# Side-chain replacements in a nanobody against a FeoA family protein

Target, a FeoA family protein from Sediminispirochaeta: MGQLKEFRAGDNGTVIGFAPGSAQWKSRLLAMGMTVGTAFQVERVAPLGDPVEIMVRGSRITLRKGEAEALLVERRVS

Starting binder, a nanobody (VHH): QVQLQESGGGLVQPGGSLRLSCAASGLISSTYIMSWYRQAPGKERELVATTYSTEDMNQYADSVKGRFTISRDNAKNTVSLQMNSLKPEDTAVYYCNLIEFIRGRYYRYWGQGTQVTVSS

The predicted pose of the binder on its target:
Amino acid sequence: MGQLKEFRAGDNGTVIGFAPGSAQWKSRLLAMGMTVGTAFQVERVAPLGDPVEIMVRGSRITLRKGEAEALLVERRVS
Amino acid sequence: QVQLQESGGGLVQPGGSLRLSCAASGLISSTYIMSWYRQAPGKERELVATTYSTEDMNQYADSVKGRFTISRDNAKNTVSLQMNSLKPEDTAVYYCNLIEFIRGRYYRYWGQGTQVTVSS
């Protein structure tokens, strides 16, 4: 369990929830389809963790620092 | 040192209902997330439902949406999972999970699990 900035390109993960104090990001993240149980693969993480590009259900999503920090994720094996 | 105690598991017929409870003790923060996970034999553990201590928002896995309802009692630091319209595929050990947020750090805790069996 951790944050997206700790992932590397090619890593697979699952969304497990939203971080506290992230209310301003929740609506946007939900509209992008980032619900609990959502599987994703990291495509790119910029050197400072901003932006983070992920693949979700075949679509590329770019997350800025606030959005990426608002997601609680866990690494998925395989 | 958070400790989680699950209860409410058992044997039930298809179409029946059960209510699981999870009581948390040892919390030092009012900011936490509580979730139910489940693991069926031979399968990976999967997230079922999540509730937040600081927000009026609940989230569900697609496989249980509309049938399961998560609720919390902040006064008692207890979360419940009302499971209706149970199916054989809901058979699993159900685990309570808590993520506590303290000074910008995340601490994850697991309960021991409670068995739910849906069978004729």
């Amino acid at each position: 369990m951790g944050q997206l900035k700790e992932f590397r390109a090619g890593d697979n993960g699952t969304v497990i929830g939203f971080a506290p104090g992230s209310a301003q990001w929740k609506s946007r993240l939900l509209a992008m389809g980032m619900t609990v149980g959502t599987a994703f693969q990291v495509e790119r993480v910029a050197p400072l963790g901003d932006p983070v590009e992920i693949m979700v259900r075949g679509s590329r999503i770019t997350l800025r620092k606030g959005e990426a920090e608002a997601l609680l994720v866990e690494r998925r094996v395989s | 040192q958070v400790q989680l105690q699950e209860s409410g598991g058992g044997l039930v017929q298809p179409g029946g209902s059960l209510r699981l409870s999870c009581a948390a003790s040892g919390l030092i923060s009012s900011t936490y997330i509580m979730s139910w996970y489940r693991q069926a034999p031979g399968k990976e553990r999967e997230l079922v439902a999540t509730t937040y201590s600081t927000e009026d928002m609940n989230q569900y896995a697609d496989s249980v949406k509309g049938r399961f309802t998560i609720s919390r009692d902040n006064a008692k630091n207890t979360v419940s999972l009302q499971m209706n319209s149970l199916k054989p595929e809901d058979t699993a050990v159900y685990y309570c999970n808590l993520i506590e947020f303290i000074r910008g750090r995340y601490y994850r805790y697991w309960g021991q699990g409670t068995q739910v069996t849906v069978s004729s």

Residues are numbered sequentially along each chain, not by an antibody scheme. All structures and outcomes here come from computation, not from experiment.

The site combines target strand residues (Ile16, Phe18, Leu72, Glu74), loop residues (Met1, Ala19 to Ser22, Val36) and helix residues (Ala23, Lys26). The binder's CDR2 starts out against target Phe18, Lys26 and Val36, and its CDR3 against Met1, Pro20, Leu72 and Glu74. Each trial modifies the best design so far, called the reference.

## Trial 1: F101V

F101V leaves the modelled interaction about as strong as before. In CDR3, the binder's Phe101 rests on target Pro20 and Leu72, whereas the smaller valine only grazes Pro20. New contacts elsewhere, including binder Ile33 and Tyr106 against target Pro20, may compensate. The starting design remains the reference.

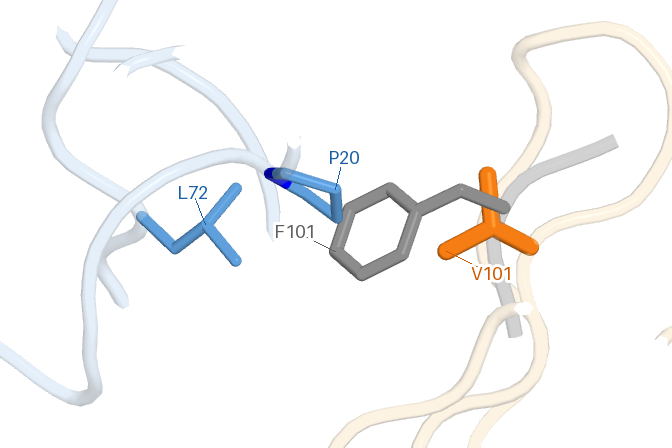
F101V beside target Pro20 and Leu72, with the old side chain gray, the new one orange and target residues blue. Only one of the repeated predictions is pictured each time, with dashes for its possible hydrogen bonds; the text goes by what most predictions agree on, which may be fewer bonds.

## Trial 2: T50W + Y52H

With T50W + Y52H in CDR2, the modelled interface deteriorates sharply. In the reference, binder Thr50 brushes target Ile16 and Val36, while Tyr52 packs against target Phe18 and hydrogen-bonds to its backbone. The variant cannot be placed reliably. Crowding by tryptophan or the shorter reach of histidine could be responsible.

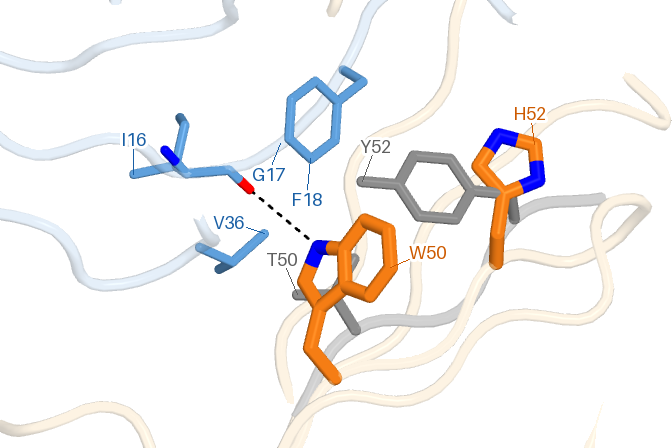
T50W + Y52H with target Ile16, Gly17, Phe18 and Val36.

## Trial 3: T54F

T54F comes out ahead in the prediction. The binder's Thr54, in CDR2, has no lasting contact, but phenylalanine lies against target Ala19 and Pro20. Its broad ring probably suits these small nonpolar side chains. This variant becomes the reference.

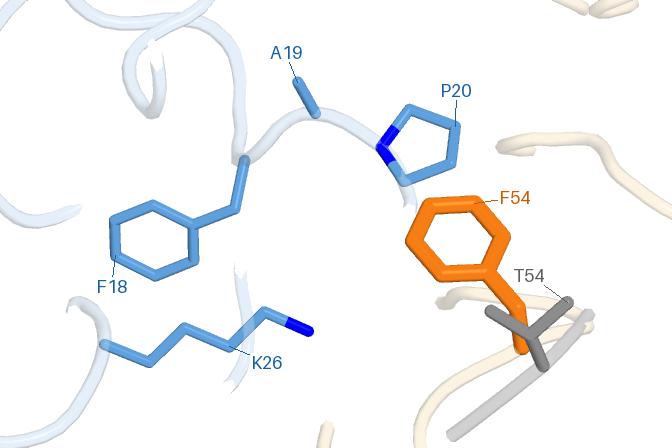
T54F with target Phe18, Ala19, Pro20 and Lys26.

## Trial 4: T50V + Y106R

The modelled interaction gets stronger with T50V + Y106R. Valine swaps the hydroxyl of binder Thr50 for a methyl group, and a glancing contact becomes packing against target Val36. Binder Tyr106 touches target Met1, while the long, flexible arginine also reaches Gln3 and Leu72. Either replacement could explain the gain, and both are carried forward.

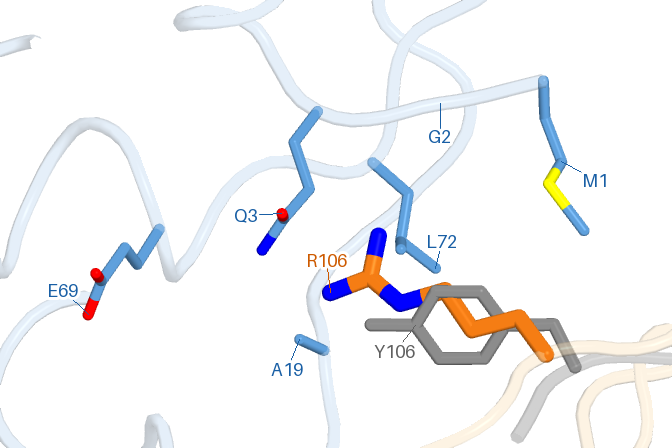
Y106R with target Met1, Gly2, Gln3, Ala19, Glu69 and Leu72.

## Trial 5: Y52F + F54I

Y52F + F54I falls far behind in the prediction. No trustworthy pose emerges, so new contacts cannot be read. The binder loses the Tyr52 hydroxyl, its likely link to the backbone of target Phe18, along with the ring covering target Ala19 and Pro20. Both losses may matter.

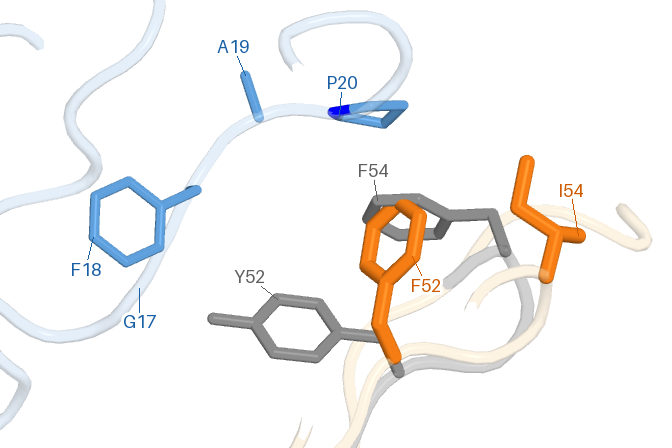
Y52F + F54I with target Gly17, Phe18, Ala19 and Pro20.

## Trial 6: I99F + F101V

After I99F + F101V in CDR3, the modelled interaction is much weaker. Binder residue 99 shifts from target Met1 to Leu72, Val101 keeps neither of phenylalanine's contacts, and binder Arg106 leaves target Leu72. F101V alone was tolerated in the starting design, so suspicion falls on the bulky Phe99 or on the combination.

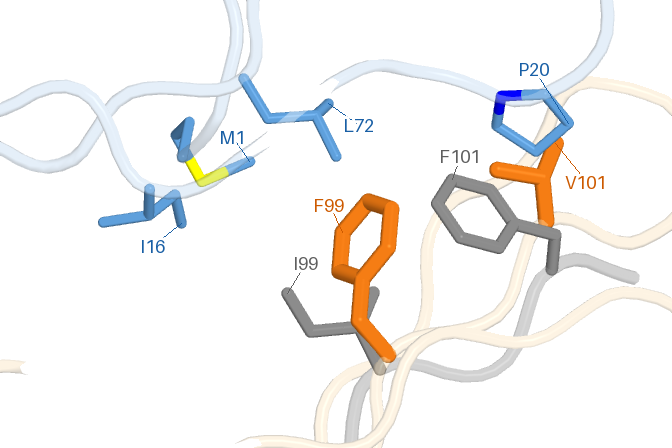
I99F + F101V with target Met1, Ile16, Pro20 and Leu72.

## Trial 7: F54V

F54V weakens the modelled interaction. The binder's valine makes no stable contact where phenylalanine covers target Ala19 and Pro20. Packing of binder Glu55 on target Lys26 and of binder Arg106 on target Gln3 also disappears. Being nonpolar is apparently not enough here without reach.

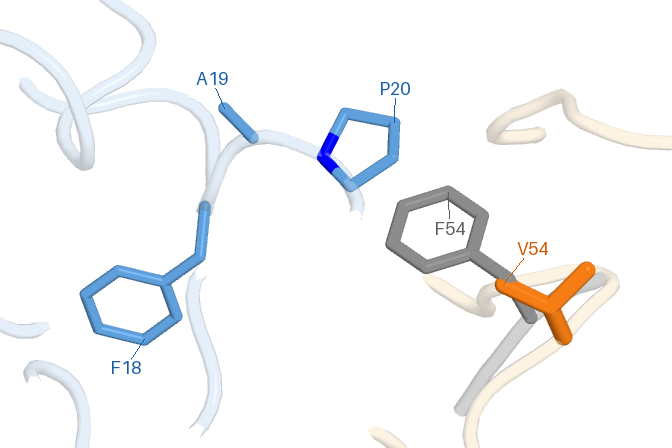
F54V with target Phe18, Ala19 and Pro20.

## Trial 8: E55Y + F101W

The modelled interface improves with E55Y + F101W. In CDR2, binder Glu55 touches only target Lys26, forming a salt bridge. Tyrosine gives up that charge pair but packs against target Phe18, Ala19, Ala23 and Lys26, and hydrogen-bonds to the backbone of Ala19 and Ser22. Binder Trp101 keeps phenylalanine's partners, target Pro20 and Leu72.

Binder Met57 loses target Phe18, and binder Arg106 loses target Gln3 and Leu72. The contacts point to Tyr55 as the source of the net gain, but this trial does not isolate it. Both replacements enter the reference.

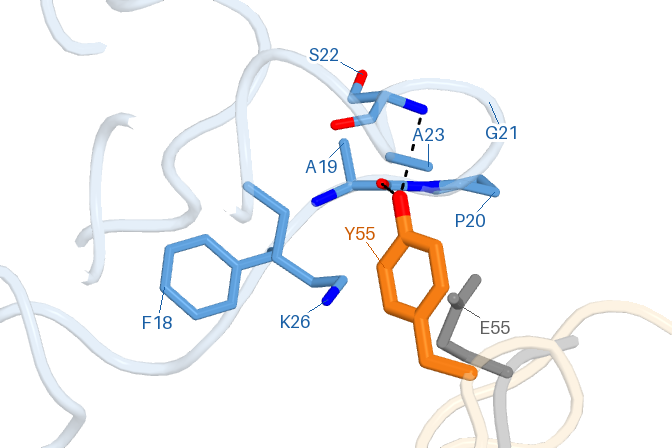
E55Y with target Phe18 through Ala23 and Lys26.

## Trial 9: Y55D + R106Y

Y55D + R106Y comes out behind in the prediction. Binder Asp55 forms a salt bridge with target Lys26 but lacks tyrosine's other contacts. Binder Tyr106 retains packing on target Met1 and adds a hydrogen bond to its backbone, and binder Met57 reaches target Leu30. These gains seem too small to repay the loss of Tyr55.

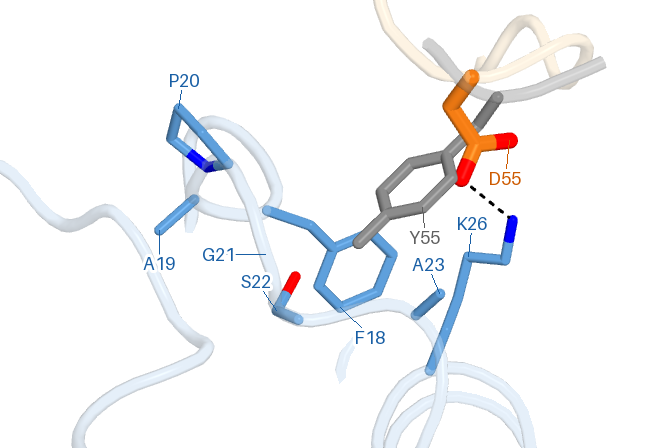
Y55D with target Phe18 through Ala23 and Lys26.

## Trial 10: Y52R + Y55T

The modelled interaction gets far weaker with Y52R + Y55T, and the binder's placement becomes uncertain. Both original tyrosines pack on target Phe18 and hydrogen-bond to the target backbone. A flexible, charged arginine and a short threonine presumably cannot reproduce that arrangement, though their effects cannot be separated.

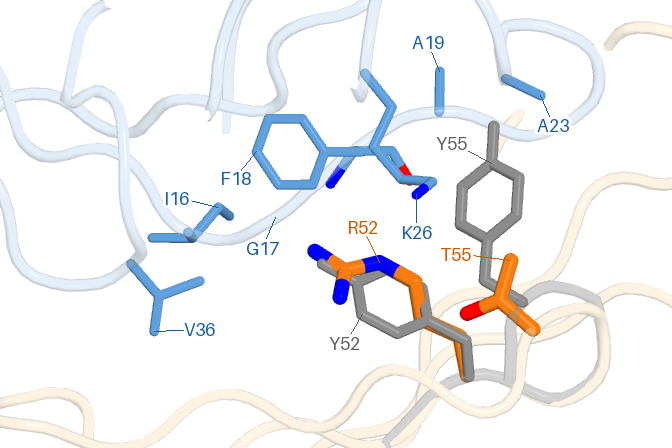
Y52R + Y55T laid onto the reference pose, with target Ile16 through Ala19, Ala23, Lys26 and Val36.

## Trial 11: T31W + Y52S

T31W + Y52S makes the modelled interface deteriorate badly. In CDR1, Trp31 only skims target Pro20, on which threonine packs. Binder Ser52 loses both the packing and the hydrogen bond to target Phe18. The unchanged binder Tyr55 also loses both backbone hydrogen bonds, suggesting that the disturbance spreads through CDR2.

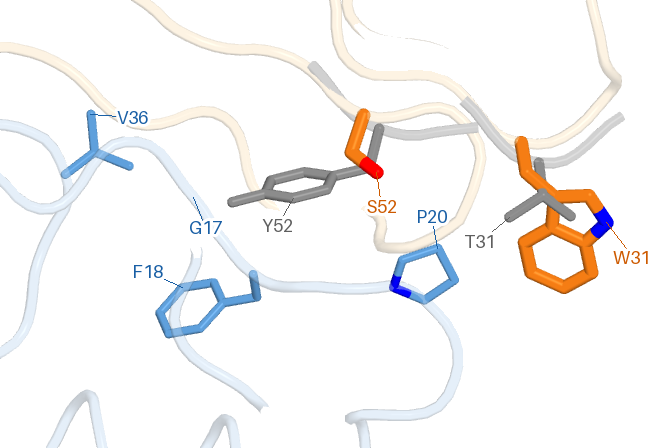
T31W + Y52S with target Gly17, Phe18, Pro20 and Val36.

## Trial 12: F54G

On its own, F54G lands far behind in the prediction. No dependable pose is found. Glycine removes the binder ring that covers target Ala19 and Pro20, and its backbone freedom may also loosen CDR2.

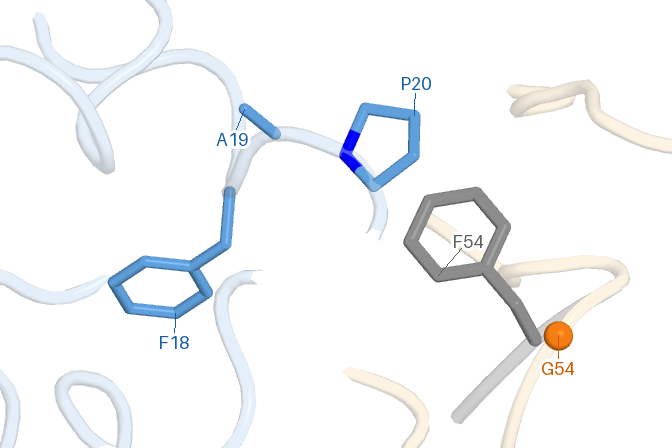
F54G with target Phe18, Ala19 and Pro20.

## Trial 13: Y55E + R106Y

Restoring two starting residues with Y55E + R106Y weakens the modelled interaction. Binder Glu55 offers only a salt bridge to target Lys26, while Tyr106 trades packing on target Met1 for a hydrogen bond to its backbone. As with aspartate, a charge pair seems a poor substitute for the contacts of Tyr55, although position 106 again changes too.

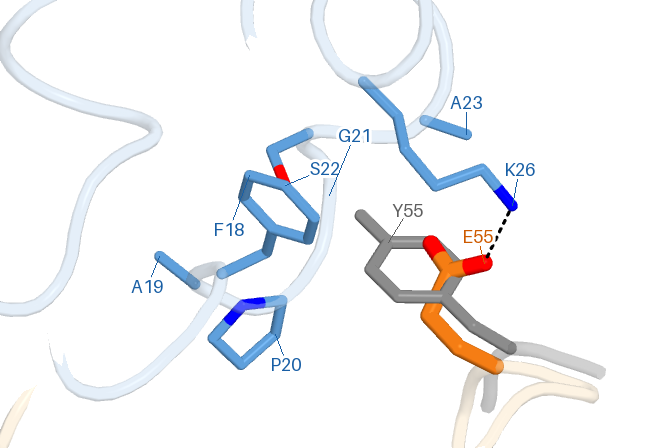
Y55E with target Phe18 through Ala23 and Lys26.

## Trial 14: Y55S

The modelled interaction gets weaker with Y55S. The binder's serine just brushes target Lys26 and makes neither backbone hydrogen bond. This single replacement isolates the value of Tyr55 and suggests that a hydroxyl needs the ring to carry it within reach of the target.

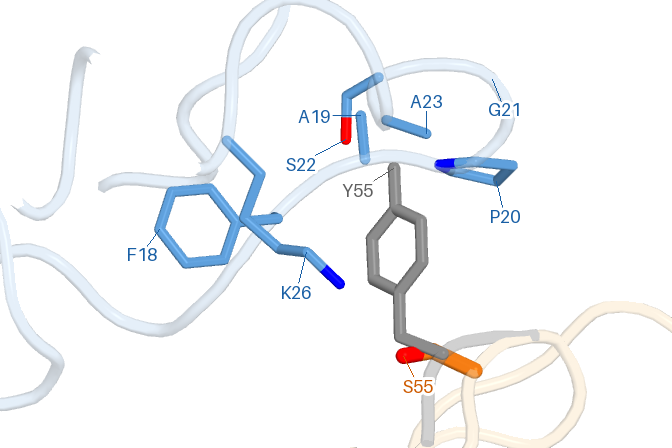
Y55S with target Phe18 through Ala23 and Lys26.

## Trial 15: Y55W

With Y55W, the modelled interface deteriorates greatly. Binder Trp55 still packs against target Phe18 and Lys26, but loses Ala19, Ala23 and both backbone hydrogen bonds. A new salt bridge from binder Glu44 to target Arg76 does not rescue it. Tryptophan lacks the hydroxyl and may be too wide, so aromatic character alone appears insufficient.

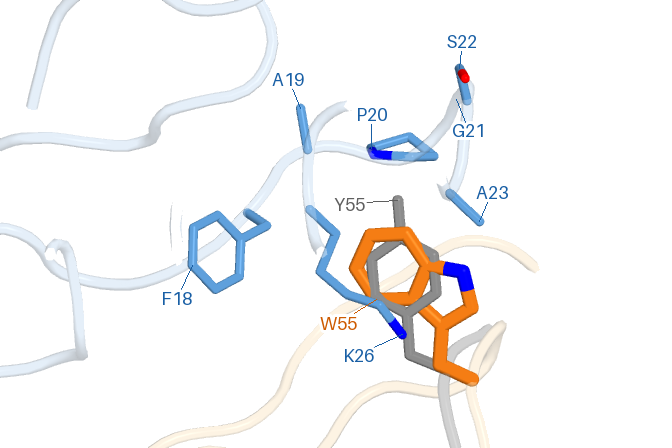
Y55W with target Phe18 through Ala23 and Lys26.

## Trial 16: I99L + R106I

I99L + R106I comes out roughly level in the prediction. Binder Leu99 exchanges isoleucine's packing on target Met1 for light contacts with Met1, Ile16 and Leu72. Binder Ile106 packs on target Met1 as arginine does, suggesting that this contact needs no charge. The reference stays unchanged.

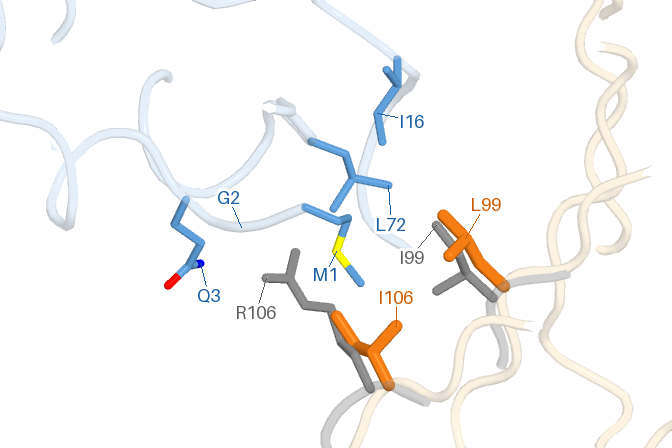
I99L + R106I with target Met1, Gly2, Gln3, Ile16 and Leu72.

## Trial 17: T31Y + F54I

The modelled interaction is far weaker with T31Y + F54I. Binder Tyr31 keeps threonine's contact with target Pro20, adds Ala19 and hydrogen-bonds to the Phe18 backbone. However, Ile54 loses its hold on the target, and binder Tyr55 parts from target Phe18 and Ala19. Tyr31 may compete with CDR2 for this surface, or losing Phe54 may be enough to unsettle the loop.

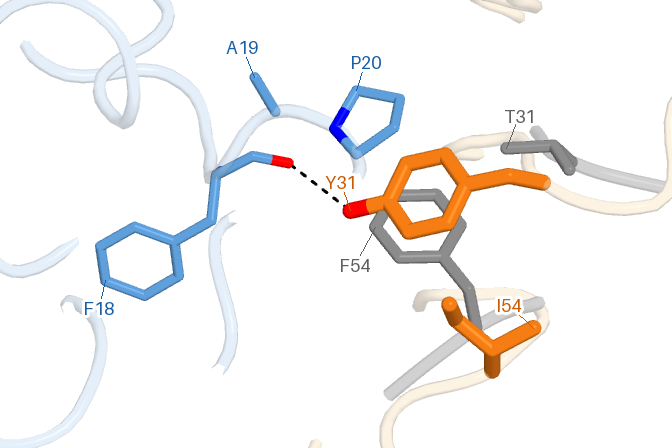
T31Y + F54I with target Phe18, Ala19 and Pro20.

## The final design

The best design is the reference from trial 8, carrying T50V + T54F + E55Y + F101W + Y106R. It comes out far ahead of the starting binder in the prediction, and its interface is modelled with confidence.

Final sequence: QVQLQESGGGLVQPGGSLRLSCAASGLISSTYIMSWYRQAPGKERELVAVTYSFYDMNQYADSVKGRFTISRDNAKNTVSLQMNSLKPEDTAVYYCNLIEWIRGRRYRYWGQGTQVTVSS

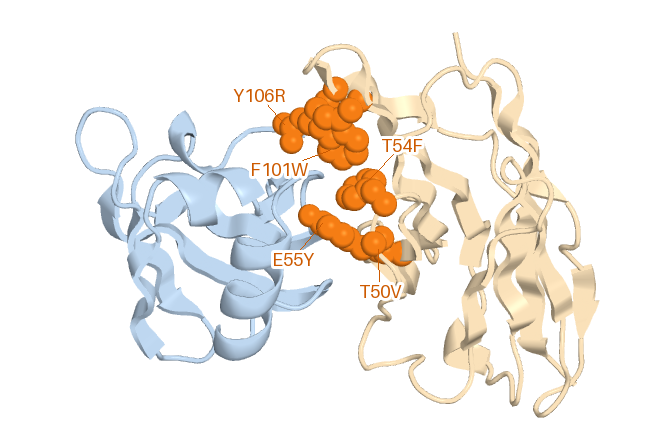
The final complex, with the target pale blue, the binder pale orange and side chains that differ from the start as orange spheres.

## What this target wants from a binder

The predictions favor three aromatic CDR2 residues along the target stretch from Phe18 to Lys26. Binder Phe54 supplies a broad ring over target Ala19 and Pro20. Binder Tyr52 and Tyr55 combine packing on target Phe18 with hydrogen bonds to the target backbone. The evidence is most direct for positions 54 and 55, since Tyr52 is only ever replaced alongside another residue.

Around this core, the favored design places binder Val50 against target Val36, Thr31 against Pro20, Ile99 against Met1, and Trp101 against Pro20 and Leu72, while binder Arg108 pairs with target Glu74. Binder position 106 appears to accept varied side chains that can reach target Met1.

The predictions argue against small or branched residues at binder position 54, and against exchanging Tyr55 for serine, tryptophan or an acid that pairs with target Lys26. They also advise caution in replacing Tyr52 or adding large rings at binder positions 31, 50 and 99, all of which fare poorly in paired trials.